User: What surface does this minibinder cover on its target, the asymmetrical bis(5'-nucleosyl)-tetraphosphatase from Endomicrobiia?

Target: MLKEFSCGAVVYKVESGQPVFLLVFSKRNGNWGFPKGHIESGETEKSAAKREIFEETGISEIEFVGNFRAEDTYIISGALKETKDKPVEKHSVYFLAKALIETEKYDVNEISEVAWFNKADAKNKLSFENQKKMLELANEAIIKTEGI

Starting binder, 65 residues: MEKTYIVTFKGYTITAKLTLDIDPETGFIWAVFKQIPDKKRVITEKEHNEIQRLFDKKIEEEENQ

Co-folded model of the target and the binder:
Amino acid sequence: MLKEFSCGAVVYKVESGQPVFLLVFSKRNGNWGFPKGHIESGETEKSAAKREIFEETGISEIEFVGNFRAEDTYIISGALKETKDKPVEKHSVYFLAKALIETEKYDVNEISEVAWFNKADAKNKLSFENQKKMLELANEAIIKTEGI
Amino acid sequence: MEKTYIVTFKGYTITAKLTLDIDPETGFIWAVFKQIPDKKRVITEKEHNEIQRLFDKKIEEEENQ
Repeated sequence: MLKEFSCGAVVYKVESGQPVFLLVFSKRNGNWGFPKGHIESGETEKSAAKREIFEETGISEIEFVGNFRAEDTYIISGALKETKDKPVEKHSVYFLAKALIETEKYDVNEISEVAWFNKADAKNKLSFENQKKMLELANEAIIKTEGI
Repeated sequence: MEKTYIVTFKGYTITAKLTLDIDPETGFIWAVFKQIPDKKRVITEKEHNEIQRLFDKKIEEEENQ
């Protein structure tokens, strides 16, 4: 079976002592989710995640945080030219990343399908329970790492 | 924690394994959601969303018991 590999992250910053989370809206599937995209030749998982976060959100200054890894695997119609209309095993890996910027105004691109949400709102925006559980675990890791 | 959920979608059986673990020695947080269908087929984005909602219902039912 054909396979596709994507990498991304739960991206956060701390505002007023609380985590806030960056979500992106995908026109392809009609859902809010975490930024991610296909791994390119020669990339590591983290270099792919960093590139995809920049491409989708305009954020380039991030720090991968701690001991966190989330994975999602399912069968779906392929998204690439060579996999279109074929069954594909899609693998997505998510890390935890802290945004190192003080404003969201960028900027590189004014991306209207990208927004920051507090935990409760992010959980409500995420479509699926496995994503909501990933968010909760990321929040626990953030609280421990940030001392809040 | 490891949980297994099973749904039926248009005559196909799909098993999902949900793992949510924290390694007590290192503090590493590991989450996995893996879907394993009983046979291969082309699944559209819309159908994927439907399958995910079937799993959501199973997960919510177990948590509300």

Reply: It covers an exposed strand, a neighboring helix and nearby loops. The binder's third strand pairs with the target backbone from N67 to T73, while its second strand rests against the target helix at K133 and L137. A binder loop meets the target's S77, and the binder's helix runs past the target's R28, N29, F128 and E129. All structures and binding effects here come from computation, with nothing measured in the lab.

User: Taking the best design so far as the parent each time, what do the binder substitutions F28->Y and R41->Y do?

Reply: Predicted affinity falls sharply. The binder's F28 lies against the target's N67, F68 and R69, whereas tyrosine keeps only N67. Position 41, in the loop, hardly reaches the target with either side chain. The added hydroxyl at 28 may unseat the ring, though the two effects are not separated.

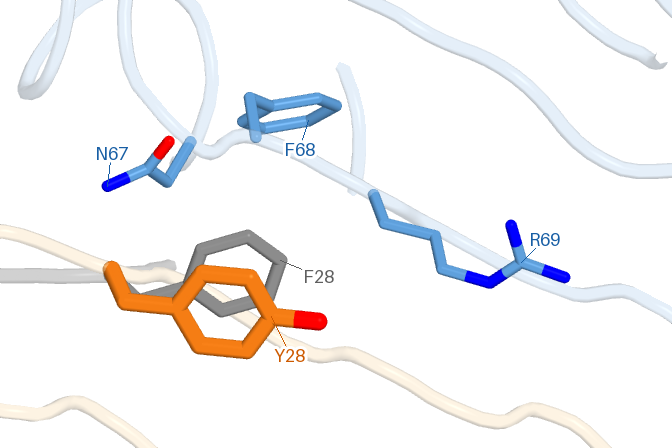
F28->Y near the target's N67, F68 and R69, with the old side chain gray, the new one orange and target residues blue. In every panel, a dashed line is a polar contact in that particular model; the text follows the consensus of the predictions, so the two can differ.

User: What about I29->L with E45->V?

Reply: This variant ranks far worse. The binder's I29 hydrogen-bonds to the backbone of the target's N67 and R69 and nestles against F68, L137 and A141. Leucine loses those bonds and only grazes the surface, perhaps because it lacks isoleucine's strand-favoring beta branch. Valine at 45 also gives up a salt bridge to the target's R28.

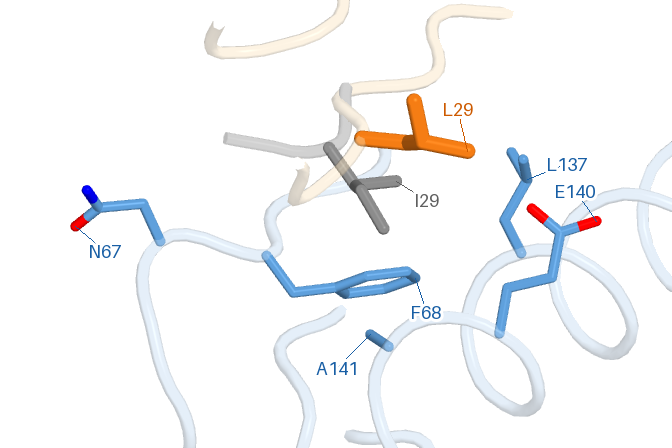
I29->L beside the target's N67, F68, L137 and A141.

User: And R53->I with D56->T, in the helix?

Reply: The pair ranks much worse. Position 53 only brushes the target's F128 either way. Threonine at 56 keeps the hydrogen bond to the target's E129 backbone but loses contact with F128. Two beta-branched residues may also strain the helix.

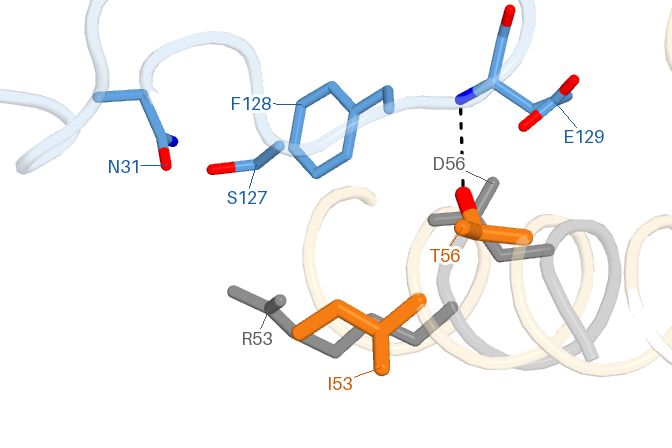
D56->T and R53->I near the target's S127, F128 and E129.

User: How does G27->T fare alongside F28->Y?

Reply: Predicted affinity drops a long way. Threonine adds only glancing contacts at the start of the third strand, and Y28 again loses the target's F68 and R69. That repeated loss casts suspicion on the tyrosine, although it has not appeared alone.

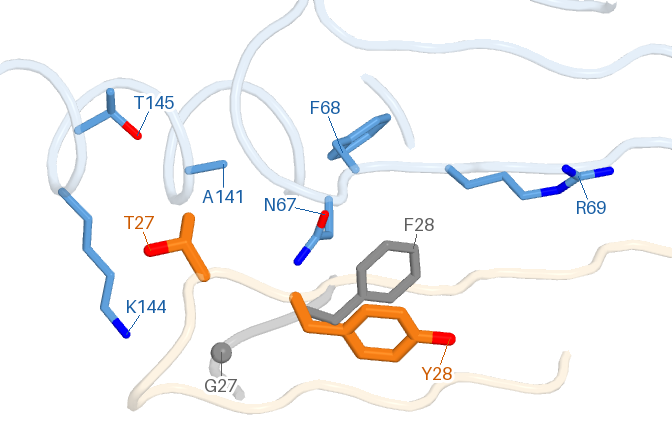
F28->Y and G27->T near the target's N67, F68, R69 and A141.

User: What happens with E45->R and E60->V?

Reply: The ranking is essentially unchanged, so the parent stays. Arginine at 45 forfeits the salt bridge to the target's R28 but still touches N29 and I76. Valine at 60 keeps contact with the target's E129 while removing a nearby like charge. A loss and a gain may cancel, or neither charge may matter much.

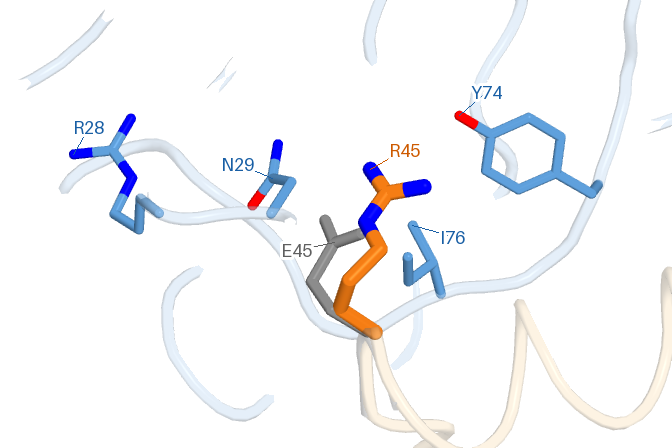
E45->R among the target's R28, N29, Y74 and I76.

User: What of P37->F with K40->W?

Reply: They rank far worse, and no reliable complex emerges. In the parent, P37 ends the third strand against the target's I75, and K40 touches the target's M1. Large aromatics may crowd this corner, and losing proline could loosen the turn into the loop.

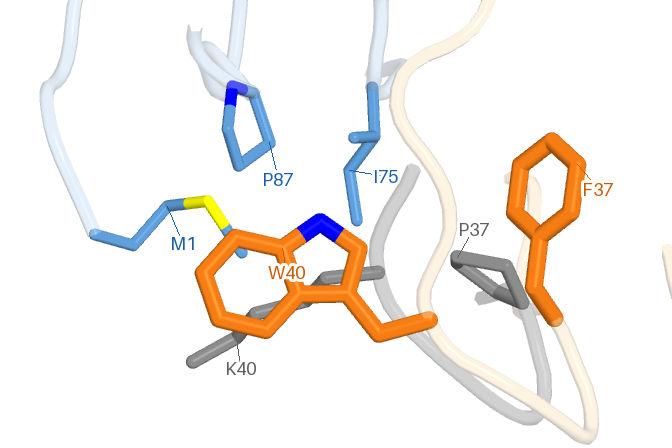
K40->W and P37->F near the target's M1, I75 and P87.

User: And W30->S with K40->G?

Reply: Predicted affinity falls steeply, with the binder's placement left uncertain. W30 only skims the target's R69 and E71, and K40 touches its M1, so the contacts explain little. Tryptophan may support the binder's own strand, and glycine may make the loop too flexible.

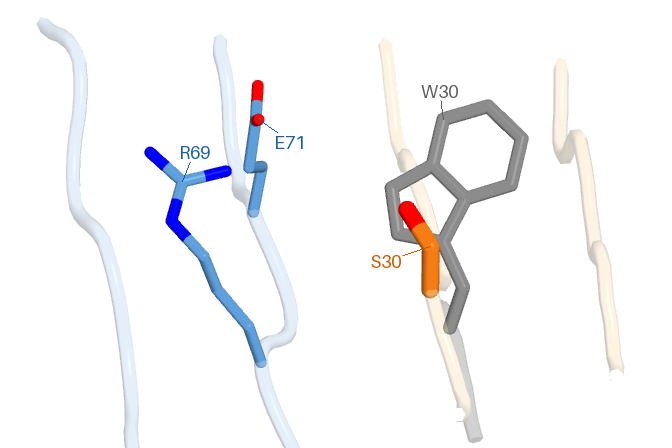
W30->S beside the target's R69 and E71.

User: How do D56->Y and E63->Y compare with the parent?

Reply: They rank far below it, without a dependable pose. The binder's D56 hydrogen-bonds to the target's E129 backbone, and E63 forms a salt bridge with the target's K133. Tyrosine cannot supply that charge pair and may be too bulky at 56.

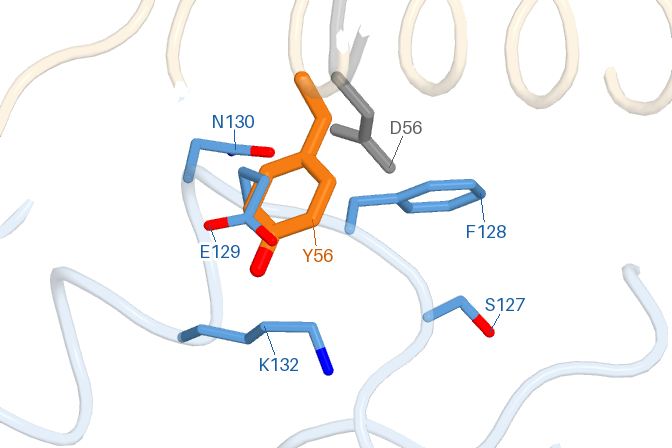
D56->Y near the target's F128, E129 and N130, with the variant laid onto the parent's pose.

User: What follows from L20->F and V42->T?

Reply: A large fall in predicted affinity. In the second strand, phenylalanine keeps leucine's contact with the target's L137 but loses K133. In the loop, threonine gains a hydrogen bond to the target's D85 backbone but loses K86. The binder's E60 also leaves the target's E129, suggesting a wider disturbance that the new bond cannot offset.

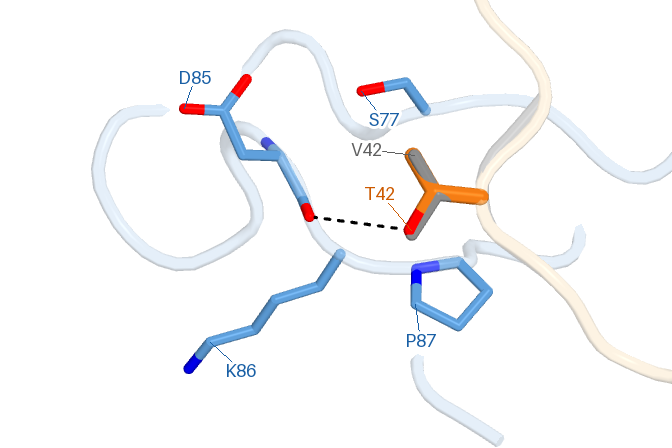
V42->T near the target's S77, D85, K86 and P87.

User: And F33->N with I59->A?

Reply: This variant ranks much worse and has no convincing pose. The binder's F33 pairs with the backbone of the target's E71 and T73 and rests on N130, while I59 leans on the target's E129. Both substitutions remove hydrophobic bulk, which may support the binder's fold as well as the interface.

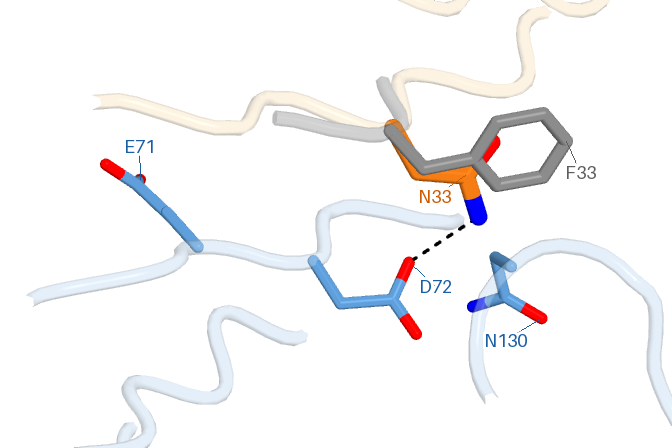
F33->N near the target's E71, D72 and N130.

User: What do Q52->M and D56->N do?

Reply: Predicted affinity rises, and this variant becomes the parent. Methionine gives up glutamine's hydrogen bond to the target's N130 but stays against F128, a suitable partner for a nonpolar chain. Asparagine keeps aspartate's contacts and adds a hydrogen bond to the target's S127 backbone, plausibly because its amide can donate as well as accept. It also removes a negative charge beside the target's E129. Either substitution could drive the gain, which comes despite the binder's E45 losing its salt bridge.

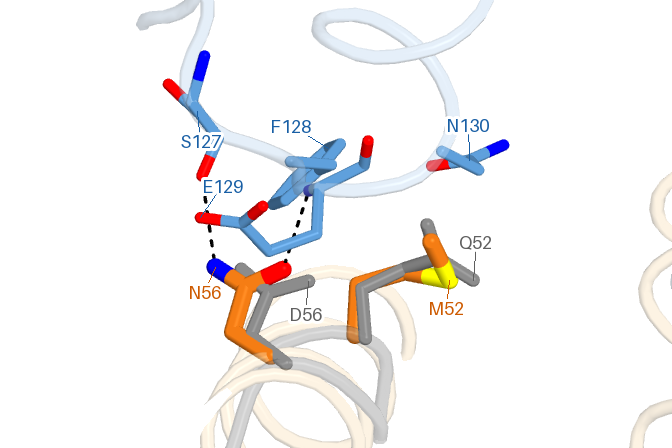
D56->N and Q52->M against the target's S127, F128, E129 and N130.

User: On that parent, what about E45->R with M52->P?

Reply: The ranking is far worse, and the pose becomes unreliable. Here E45 touches only the target's N29, and M52 covers the target's F128. Since arginine at 45 appeared earlier in a neutral pair, proline is the likelier cause: it lacks the backbone NH that a helix needs.

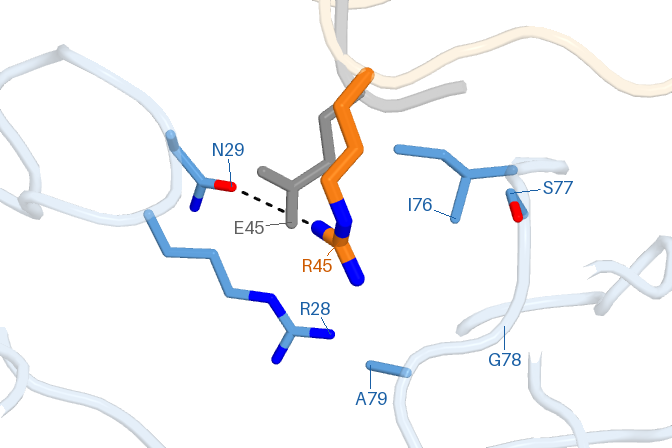
E45->R near the target's R28, N29 and I76.

User: And F28->V with K34->Y?

Reply: Predicted affinity falls heavily, and no trustworthy arrangement is found. Valine probably cannot span the target's N67, F68 and R69 as phenylalanine does. Tyrosine, further along the strand, replaces a lysine resting on the target's T73 and may contribute too.

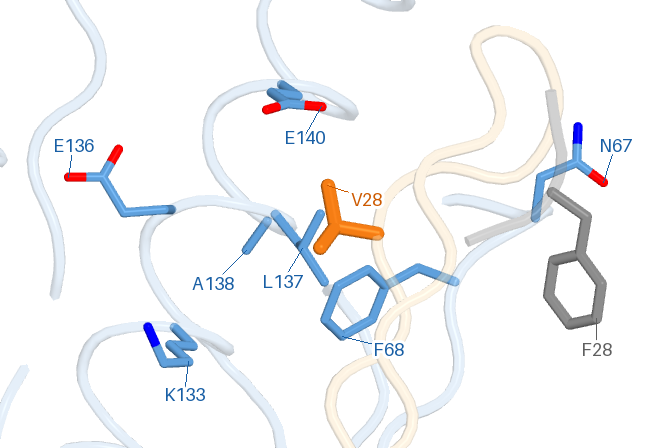
F28->V with the target's N67, F68 and L137, the variant laid onto the parent's pose.

User: How do A31->E and I59->T fare?

Reply: They rank far worse, and the binder shifts. Its A31 sits on the target's A70 and pairs with the backbone of R69 and E71; glutamate loses all of that. T59 trades contact with the target's E129 for a hydrogen bond to K133, while the binder's L20 leaves the target's L137. A charge at 31 probably fits poorly against this nonpolar spot.

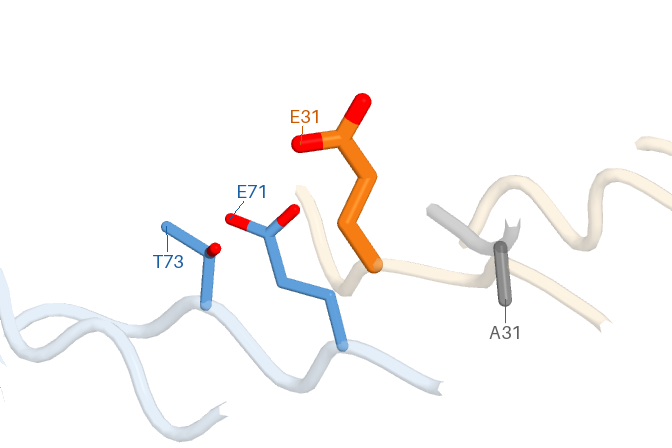
A31->E near the target's E71 and T73, with the old binder laid onto the new pose.

User: What about F33->R with V42->F?

Reply: Predicted affinity is much lower, with no well-defined pose. Arginine puts a charge where the binder's ring meets the target's N130, and phenylalanine may overfill valine's place against the target's S77, D85 and K86. Either could be responsible.

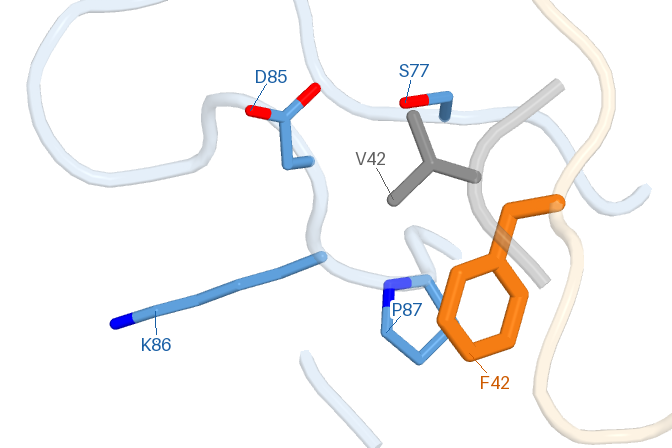
V42->F near the target's S77, D85, K86 and P87.

User: And L18->V with P37->V?

Reply: The variant ranks far below the parent and cannot be placed reliably. Valine shortens the second-strand side chain that reaches the target's K133, and replaces the proline against the target's I75. Those modest contacts hardly explain so large a loss; the binder's own shape may suffer.

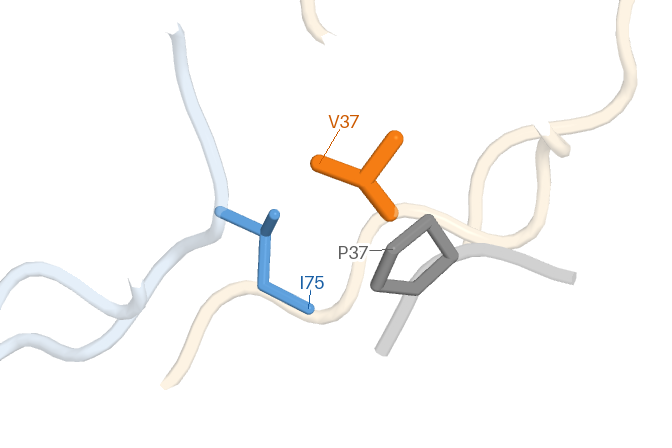
P37->V beside the target's I75.

User: What comes of I43->M and E45->S?

Reply: Predicted affinity drops sharply. Methionine preserves the loop's backbone pairing with the target's S77, and serine hydrogen-bonds to the target's N29. The binder's V42 moves from the target's D85 toward P87, but these small differences leave the drop unexplained.

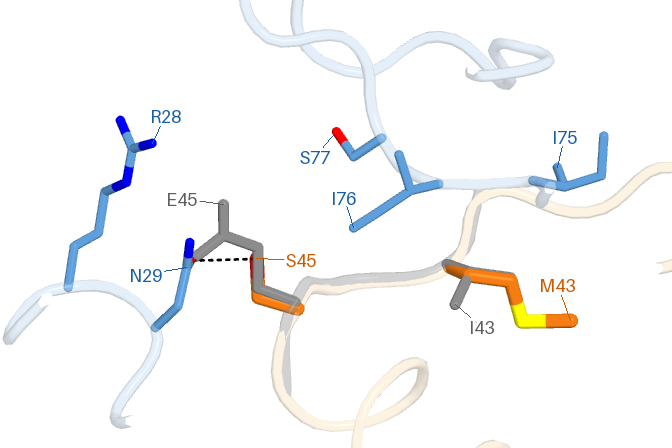
I43->M and E45->S near the target's N29, I76 and S77.

User: And V42->K with E45->K?

Reply: This pair ranks worse. K42 only grazes the target where valine fits against S77, D85 and K86. K45 hydrogen-bonds to the target's N29 but brings a positive charge near R28. Lost loop packing and repulsion may both count.

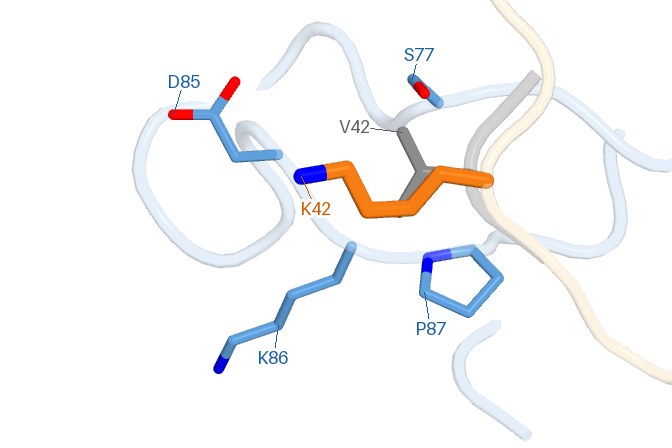
V42->K near the target's S77, D85 and P87.

User: What do A31->V and I43->V do?

Reply: Predicted affinity rises, so both are carried forward. V31 keeps the backbone pairing and the contact with the target's A70, and now also reaches M134 and L137 on the target helix. V43 pairs with the target's S77 just as isoleucine does. Filling hydrophobic space at 31 is the likelier explanation, though neither substitution appears alone.

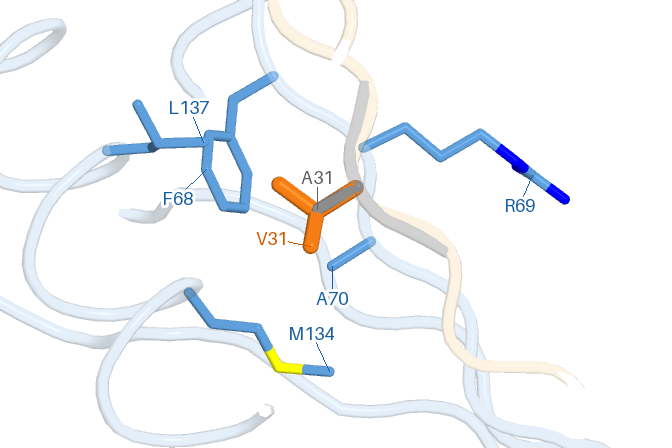
A31->V among the target's A70, M134 and L137.

User: Which design is best overall?

Reply: That last variant, which carries A31->V, I43->V, Q52->M and D56->N. It ranks better than the start, and its interface is predicted with confidence.

Final binder: MEKTYIVTFKGYTITAKLTLDIDPETGFIWVVFKQIPDKKRVVTEKEHNEIMRLFNKKIEEEENQ

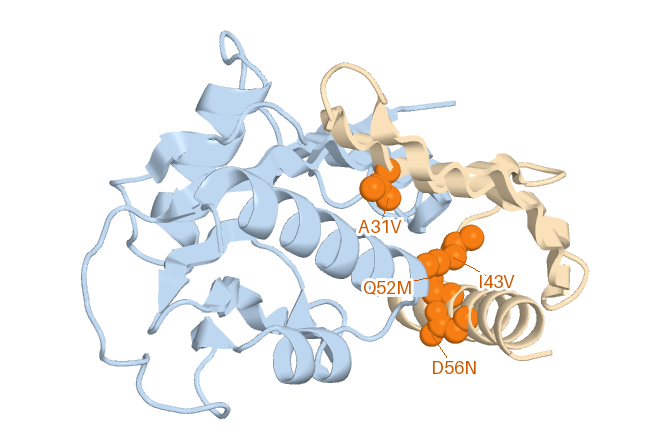
The final complex, with the target pale blue, the binder pale orange and side chains that differ from the start as orange spheres.

User: So what does this target want from a binder?

Reply: The predictions favor a strand paired with the target's N67 to T73 through binder positions 29, 31, 33 and 35. They favor phenylalanine at 28 and 33, and beta-branched hydrophobics at 29 and 31, facing the target's F68, A70, M134 and L137. Leucines at 18 and 20 cover the target helix, while P37 and a compact V42 hold the loop end, with the backbone at 43 bonded to the target's S77.

Along the binder's helix, the favored combination is methionine at 52 against the target's F128 and a small neutral amide at 56 for the backbone of S127 and E129. I59 against the target's E129 and E63 opposite its K133 are retained, whereas the salt bridge from 45 appears less important.

The predictions argue against charge at 31 or 33, replacing F28 or P37, bulky residues at 42 or 56, and proline within the helix. Because every variant changes two residues, these preferences for individual positions remain inferences.